# Minibinder recognition of a Lachnospira ribosomal-protein-alanine N-acetyltransferase

The target was ribosomal-protein-alanine N-acetyltransferase from Lachnospira.

Target sequence: MQLEYSIDNYILKVLDEGHADIVLDFYKRNKESFNPYETAKPENFYSTEYIALMLNAEYNAIIKGKYVRFYLFEKDKPDYVVATFSFSNIILGYTKSCNIGYKVDIAYQNRGIATKFIPICVDLVIADKNIHRFNSYVLTTNYPSLKVMEKLNWIDEGIAHKYAYLDHDWRDHKHFVYINN

Starting minibinder sequence: SEKKKKLRKKMSLLLEAGKHFFNAGQYALVIDLYKLFIKVYEADDDIDDDEKAQYEEMSALYRKADAEESR

Predicted structure:
Amino acid sequence: MQLEYSIDNYILKVLDEGHADIVLDFYKRNKESFNPYETAKPENFYSTEYIALMLNAEYNAIIKGKYVRFYLFEKDKPDYVVATFSFSNIILGYTKSCNIGYKVDIAYQNRGIATKFIPICVDLVIADKNIHRFNSYVLTTNYPSLKVMEKLNWIDEGIAHKYAYLDHDWRDHKHFVYINN
Amino acid sequence: SEKKKKLRKKMSLLLEAGKHFFNAGQYALVIDLYKLFIKVYEADDDIDDDEKAQYEEMSALYRKADAEESR
């Protein structure tokens, strides 16, 4: 797996702790947009020091083949993160499976970024790891993400009941799957 | 000292991150956060009771995350 991919006027990058300020800016800009659909962030999340430690741990896991996270940039805006795509819970044994996550910057939402780059990132992970089954778990009230999964024609496997803790309770998620045959 | 304050802050942030990613089921990240924590812990010449407690808590998270990653 390469650390950078050029696609049209965009670049997908793997980042390390040296990029903490631009990643922090991404999360700060999108605080109101991202947080309703995710578990609560820890107290010190919005600090350069926390983000640097997170990026360092992510980078180490990526080079070991245990995790993937791409950050998307426009080629002419190298300091502005447009989106991020992650692949976690990677099992290379009998299931050959992982979980996908993604986030798109507020200024780029509803412009086809997720529908364009989810398939591209999935193909990169298939080429690197031969993953067979990609899982997406979407909060049942996250209508934009539900629509993305429908547009991508991912298989609807039903409700993952009480899948994750957010907003003071265990919340139902929709379970979508992409199968690499 | 300023060095001591920086090391204590880094250990506290690593534990905070470790707990967050453990609760999110991101066990591979917990393992690498633990490895960073141990480097900081071993660089500290003067470990106090609070830092020992953080070490024990972080080590417990690591053991659980490692078990999950081994399944």
């Amino acid at each position: 797996m390469q650390l950078e991919y050029s696609i049209d006027n965009y670049i997908l990058k793997v980042l390390d702790e040296g990029h903490a300020d631009i990643v922090l800016d991404f999360y700060k800009r999108n605080k109101e947009s991202f947080n309703p659909y995710e578990t609560a962030k820890p107290e010190n999340f919005y600090s350069t020091e926390y983000i640097a430690l997170m990026l360092n741990a992510e980078y180490n896991a990526i080079i070991k083949g245990k995790y993937v996270r791409f950050y998307l940039f426009e080629k002419d805006k190298p300091d502005y993160v447009v989106a991020t795509f992650s692949f976690s819970n990677i099992i290379l044994g009998y299931t050959k499976s992982c979980n996908i996550g993604y986030k798109v910057d507020i200024a780029y939402q509803n412009r086809g970024i997720a529908t364009k780059f989810i398939p591209i990132c999935v193909d990169l992970v298939i080429a690197d790891k031969n993953i067979h089954r990609f899982n997406s778990y979407v909060l049942t009230t996250n209508y934009p993400s539900l629509k993305v999964m429908e547009k991508l024609n991912w298989i609807d496997e039903g409700i993952a009941h009480k899948y994750a803790y957010l907003d003071h309770d265990w919340r139902d998620h929709k379970h979508f799957v992409y199968i690499n045959n | 000292s300023e060095k001591k304050k920086k090391l204590r802050k880094k250990m506290s942030l690593l534990l905070e991150a470790g707990k967050h990613f453990f609760n999110a089921g991101q066990y591979a990240l917990v393992i690498d956060l633990y490895k960073l924590f141990i480097k900081v812990y071993e660089a500290d010449d003067d470990i106090d009771d609070d830092e020992k407690a953080q070490y024990e808590e972080m080590s417990a998270l690591y053991r659980k995350a490692d078990a999950e990653e081994s399944r």

Every structure and binding outcome described here was predicted by computation, and none was measured.

## The first helix and the far end of the binder

The first variant put isoleucine in place of Leu13 and glycine in place of Ala17, both in the binder's first helix. Leu13 had rested against the target's Asn44, Glu49 and Leu53, and Ala17 against its Tyr50. Computed binding fell sharply relative to the reference, the best design so far, which remained the starting sequence. Ile13 lay against Tyr50 and Leu53, Gly17 only grazed Tyr50, and the binder's Glu16 lost its contact with target Pro42 and its hydrogen bonds to the backbone of Glu43 and Asn44. Glycine removes a methyl group and tends to loosen helices, while isoleucine branches closer to the backbone than leucine. Either could have unsettled the fit.

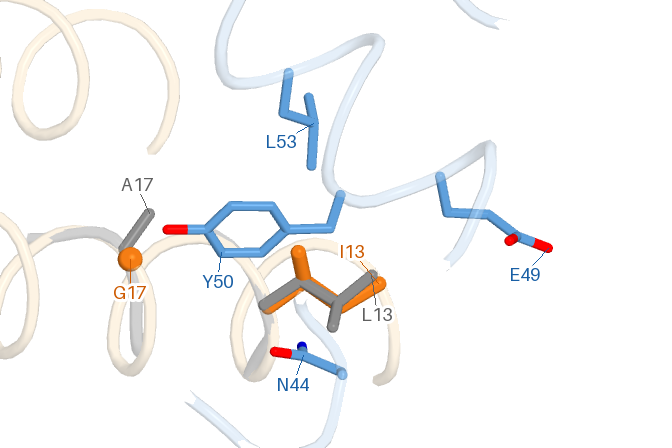
Isoleucine in place of Leu13 and glycine in place of Ala17 near target Asn44, Glu49, Tyr50 and Leu53, with old side chains gray, new ones orange and target residues blue. In every panel, a dashed line is a polar contact in that particular model; only those that persist from model to model count as bonds in the text.

Next came glutamine in place of Glu69, a third-helix residue that had just brushed the target's Lys66. Computed binding was essentially unchanged, and the reference stood. Gln69 had no stable contact, suggesting that the charge had contributed little. Elsewhere, the binder's His20 gained contacts with target Ala40 and Lys41, while Glu16 lost its hydrogen bonds to the target backbone and Gln26 its bond to target Ser88. Individual bonds could evidently come and go without shifting the outcome.

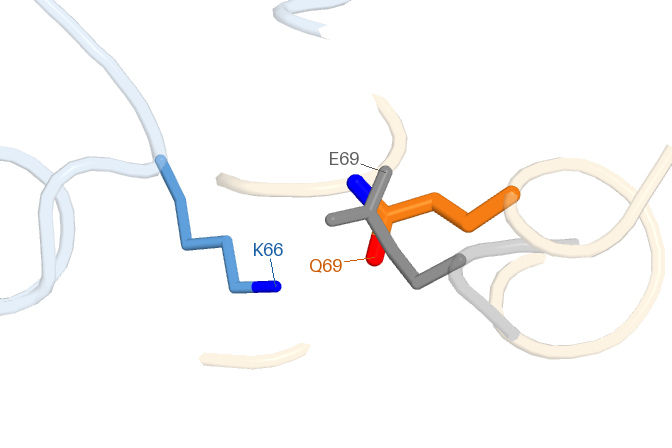
Glutamine in place of Glu69, shown with target Lys66.

## Facing the target's Pro42 loop and Leu53

One variant combined serine in place of Glu16 with serine in place of Gln26. Glu16 had nestled against the target's Pro42, Asn44 and Tyr50, hydrogen bonding to the Asn44 side chain and the backbone of Glu43 and Asn44. Gln26, in the loop after the binder's first helix, had hydrogen bonded to target Ser88. The calculation strongly disfavored the pair, and neither change was kept. Ser16 retained only Pro42, Ser26 made glancing contact with target Tyr67 and Ser88, and several other contacts rearranged. Serine was probably too short to reach the former hydrogen-bonding partners, though the cost could not be divided between the positions.

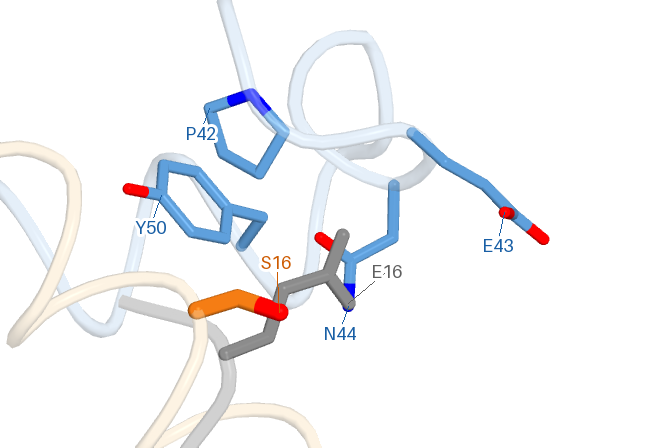
Serine in place of Glu16, with target Pro42, Glu43, Asn44 and Tyr50.

Phenylalanine was then tried in place of Lys10, which had lain along the target's Leu53. Computed binding went down steeply, so lysine stayed. The ring hardly reached Leu53, and the binder's Glu16 again lost its hold on Pro42 and the neighboring target backbone. Lysine's flexible hydrocarbon stem can cover a nonpolar neighbor while its charge stays in water. A rigid ring, although more hydrophobic, apparently could not follow the same path.

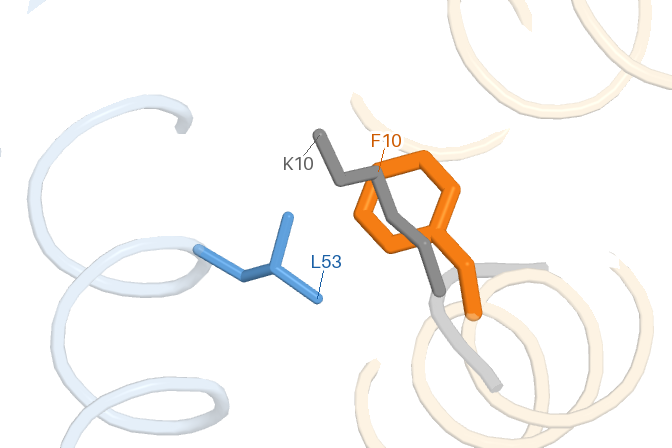
Phenylalanine in place of Lys10, beside target Leu53.

## The margins of the interface

At the end of the binder's first helix, leucine was introduced in place of Ala24, which had no consistent contact with the target. Computed binding went up, and this variant became the reference. Leu24 reached the target's Thr39. In addition, the backbone of binder Gly25 formed a hydrogen bond to target Asn89, and binder Ala28 settled against target Lys66. The longer side chain seems to have spanned a gap that alanine left open, perhaps steadying the adjacent binder loop as well.

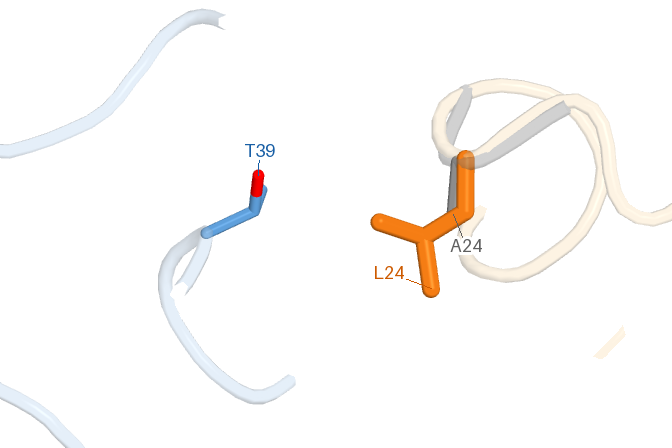
Leucine in place of Ala24, beside target Thr39.

In the second helix, a variant carried asparagine in place of Lys35, whose positive charge had sat close to that of the target's Lys64. The calculation showed no clear preference, and the change was left behind. Asn35 made only slight contact with Lys64. Any repulsion between the lysines was probably weak, as it often is when flexible charged groups are exposed to water.

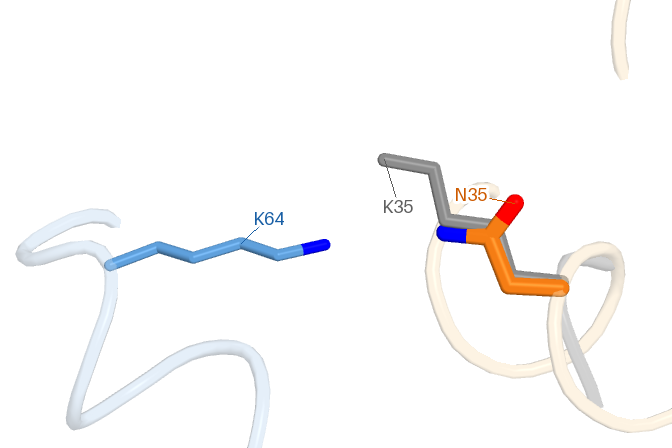
Asparagine in place of Lys35, near target Lys64.

Lysine in place of Arg8 altered a first-helix position with no regular partner on the target. Computed binding held level, and arginine was retained. Lys8 found no partner either, consistent with a conservative exchange outside the binding surface.

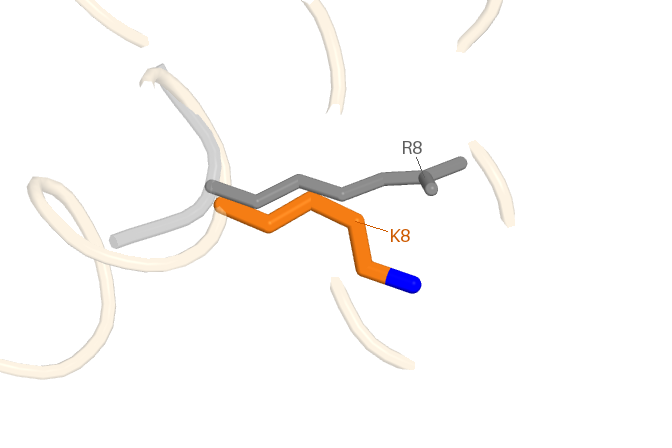
Lysine in place of Arg8, with no target residue close enough to be drawn.

## The middle of the first helix and its surroundings

Another variant paired alanine in place of Glu16 with methionine in place of Gln26. These were the binder residues that had hydrogen bonded to the target's Glu43–Asn44 segment and to Ser88, respectively. A large drop in computed binding followed, and the Leu24 reference was kept. Ala16 merely skimmed Pro42 and Tyr50, while Met26 leaned on target Tyr67 without bonding to Ser88. The binder's His20 picked up target Phe45 and Tyr50, but the contacts made by Lys10, Leu24 and Gly25 disappeared. As with the serine pair, nonspecific contact apparently could not make up for the lost polar links.

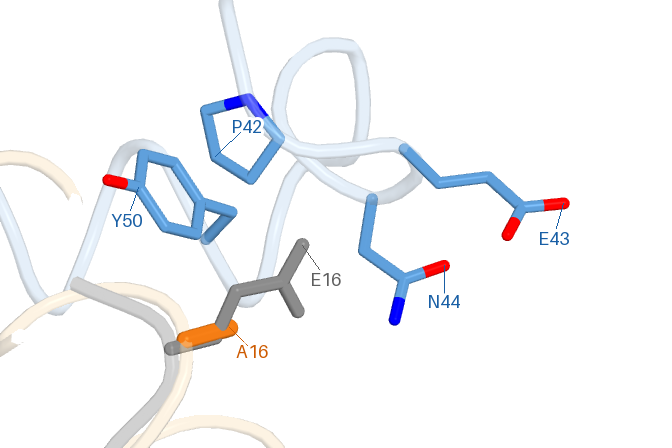
Alanine in place of Glu16, with target Pro42, Glu43, Asn44 and Tyr50.

One helical turn along, isoleucine was tested in place of His20, which had rested on the target's Pro42. This change was heavily disfavored by the calculation and was discarded. No reliable bound arrangement emerged, so there were no new contacts to explain the result. Flat aromatic rings often sit well against proline, and a branched aliphatic side chain may have been a poor substitute.

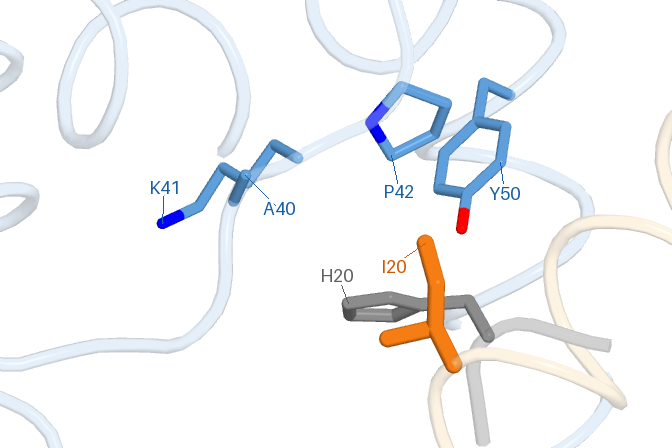
Isoleucine in place of His20, with target Ala40, Lys41, Pro42 and Tyr50.

The following variant had phenylalanine in place of Met58, a third-helix residue with no lasting target contact. Computed binding stayed about where it was, as did the reference. Phe58 also remained clear of the target, so its aromatic surface presumably had nothing to add.

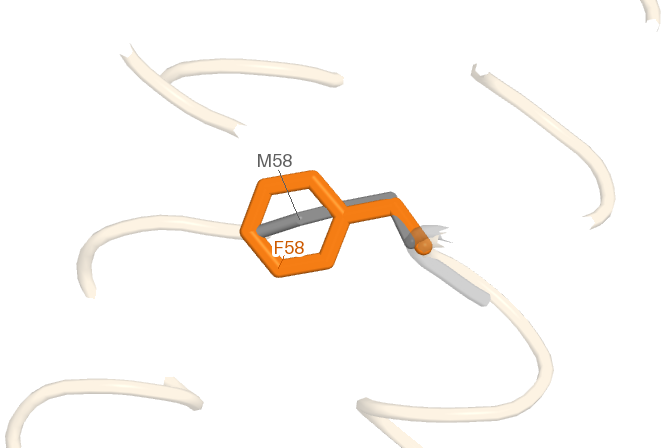
Phenylalanine in place of Met58, with no target residue within drawing range.

Histidine in place of Glu16 was then combined with methionine in place of Phe21. Glu16 had tied the binder to the target loop around Asn44, and Phe21 had covered the target's Met54. Computed binding declined markedly, and both changes were dropped. Met21 still met Met54, but His16 only grazed Pro42, Asn44 and Tyr50 and formed no hydrogen bonds to them. The binder's His20 gained target Lys41 and Phe45, while Lys10, Leu24 and Leu36 lost contacts. A carboxylate is well suited to accepting hydrogen bonds from backbone amides, and its removal was the likelier cause. Every replacement of Glu16, however, came with a second change.

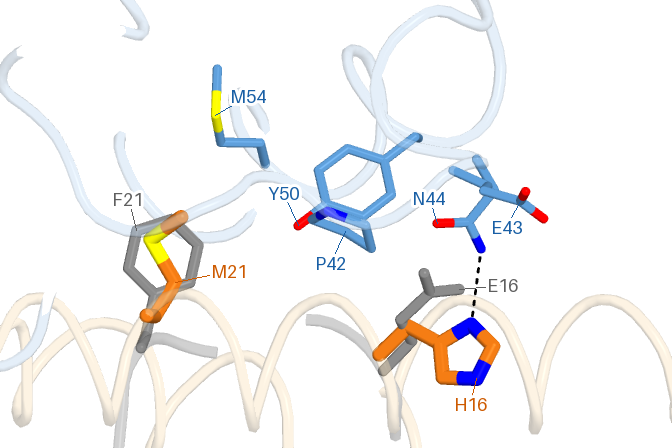
Histidine in place of Glu16 and methionine in place of Phe21, with target Pro42, Glu43, Asn44, Tyr50 and Met54.

## The second helix and the target's Lys64

A further variant brought together glutamate in place of Asp32 and glycine in place of Ala60. Asp32 had lain against the target's Ala57, Asn60 and Ala61 and formed a salt bridge with Lys64, whereas the binder's Ala60, in the third helix, had no steady contact. The calculation favored this variant, which became the reference with Leu24, Glu32 and Gly60. Glu32 preserved the aspartate's interactions and also packed against Lys64. Gly60 stayed out of the interface, and binder Ala28 parted from target Lys66. Glutamate's extra methylene plausibly improved the fit to the lysine, but without separate tests a contribution from glycine could not be excluded.

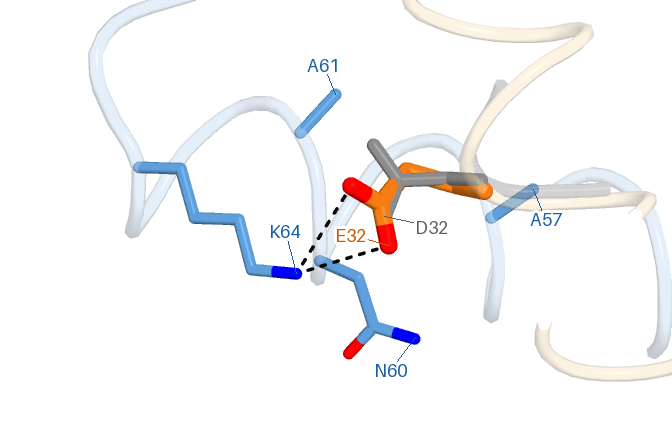
Glutamate in place of Asp32, with target Ala57, Asn60, Ala61 and Lys64.

On that background, glutamate was placed in the binder in place of Lys35, still a like-charged neighbor of target Lys64. Computed binding scarcely moved, and the change was not adopted. Glu35 did form a salt bridge with Lys64. That lysine was already paired with Glu32, however, and a further exposed ion pair may have gained little over interaction with water.

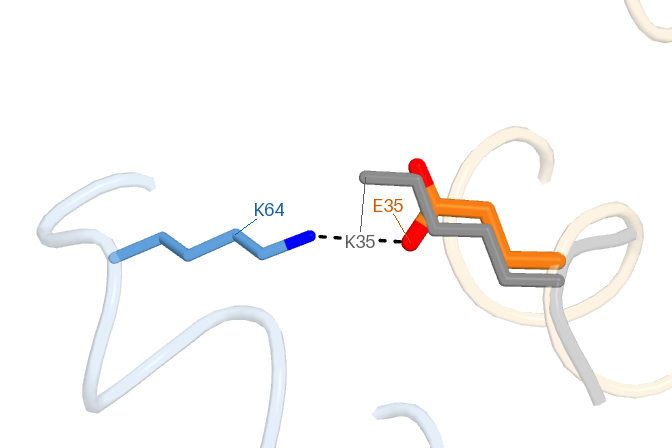
Glutamate in place of Lys35, near target Lys64.

## Beside the target's Thr39 and Ser88

Isoleucine in place of Leu24 was tried together with glutamate in place of Gln26. The original residues had touched target Thr39 and hydrogen bonded to target Ser88, respectively. The result was neutral for computed binding, leaving the reference intact. Ile24 still contacted Thr39 and Glu26 still bonded to Ser88, although the bond from binder Gly25 to target Asn89 was lost. Each replacement was similar in size to its predecessor and seemed able to do the same job.

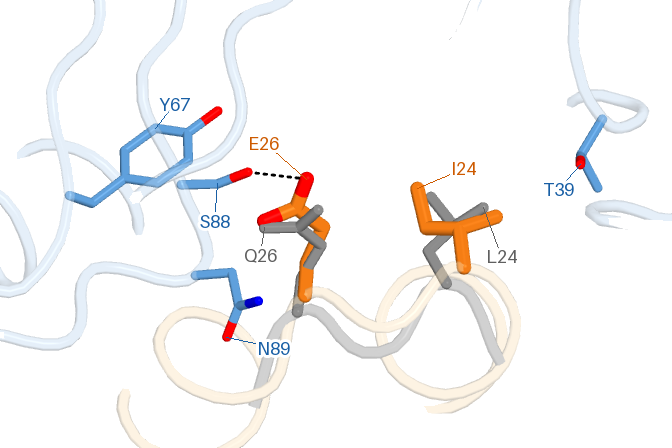
Isoleucine in place of Leu24 and glutamate in place of Gln26, with target Thr39, Tyr67, Ser88 and Asn89.

Glutamine in place of Leu24, the binder's contact with target Thr39, was also tested alongside phenylalanine in place of the noncontacting Met58. The calculation rated this variant about equal to the reference, and neither change was carried forward. Gln24 hydrogen bonded to Thr39, while Phe58 again stayed away from the target. Threonine offers both a methyl and a hydroxyl group, which may explain why nonpolar and polar partners served similarly. Reach appeared to matter more than hydrophobicity.

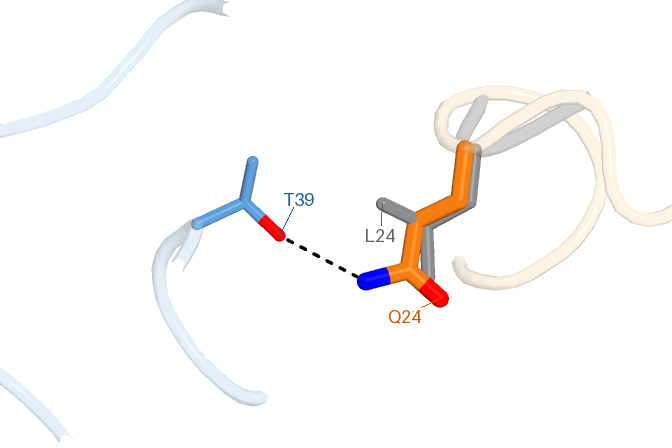
Glutamine in place of Leu24, beside target Thr39.

## The complex as a whole

The best design carried leucine in place of Ala24, glutamate in place of Asp32 and glycine in place of Ala60. Its computed binding was far above that of the starting design, and its interface was predicted with confidence.

Final minibinder sequence: SEKKKKLRKKMSLLLEAGKHFFNLGQYALVIELYKLFIKVYEADDDIDDDEKAQYEEMSGLYRKADAEESR

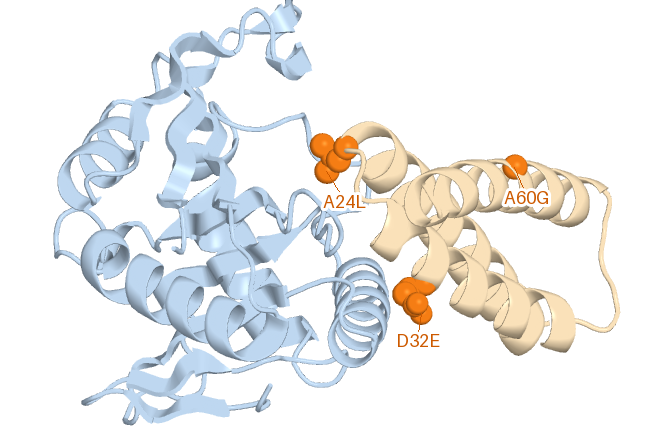
The final complex, with the target pale blue, the binder pale orange and the side chains that differ from the start shown as orange spheres.

The predictions favored a first helix that fitted closely against the target's Pro42 loop, Tyr50 and Leu53. Single changes supported keeping the binder's flexible Lys10 and the ring of His20. Paired changes pointed, less directly, to the hydrogen-bonding carboxylate of Glu16 and to Leu13 with Ala17. Binder Lys9, Leu14, Leu29, Leu33 and Leu36 also made contacts but were never varied, and Phe21 was never varied alone.

Around that core, the calculations favored a side chain at binder position 24 long enough to reach target Thr39, with leucine, isoleucine or glutamine all acceptable. They accepted glutamine or glutamate at position 26 as a partner for target Ser88, and preferred glutamate at 32, tested only with Gly60, against target Lys64. The changes at binder positions 8, 35, 58 and 69 made little predicted difference. The choices to avoid, on these predictions, were phenylalanine at 10, isoleucine at 20, Ile13 combined with Gly17, and combinations that removed Glu16.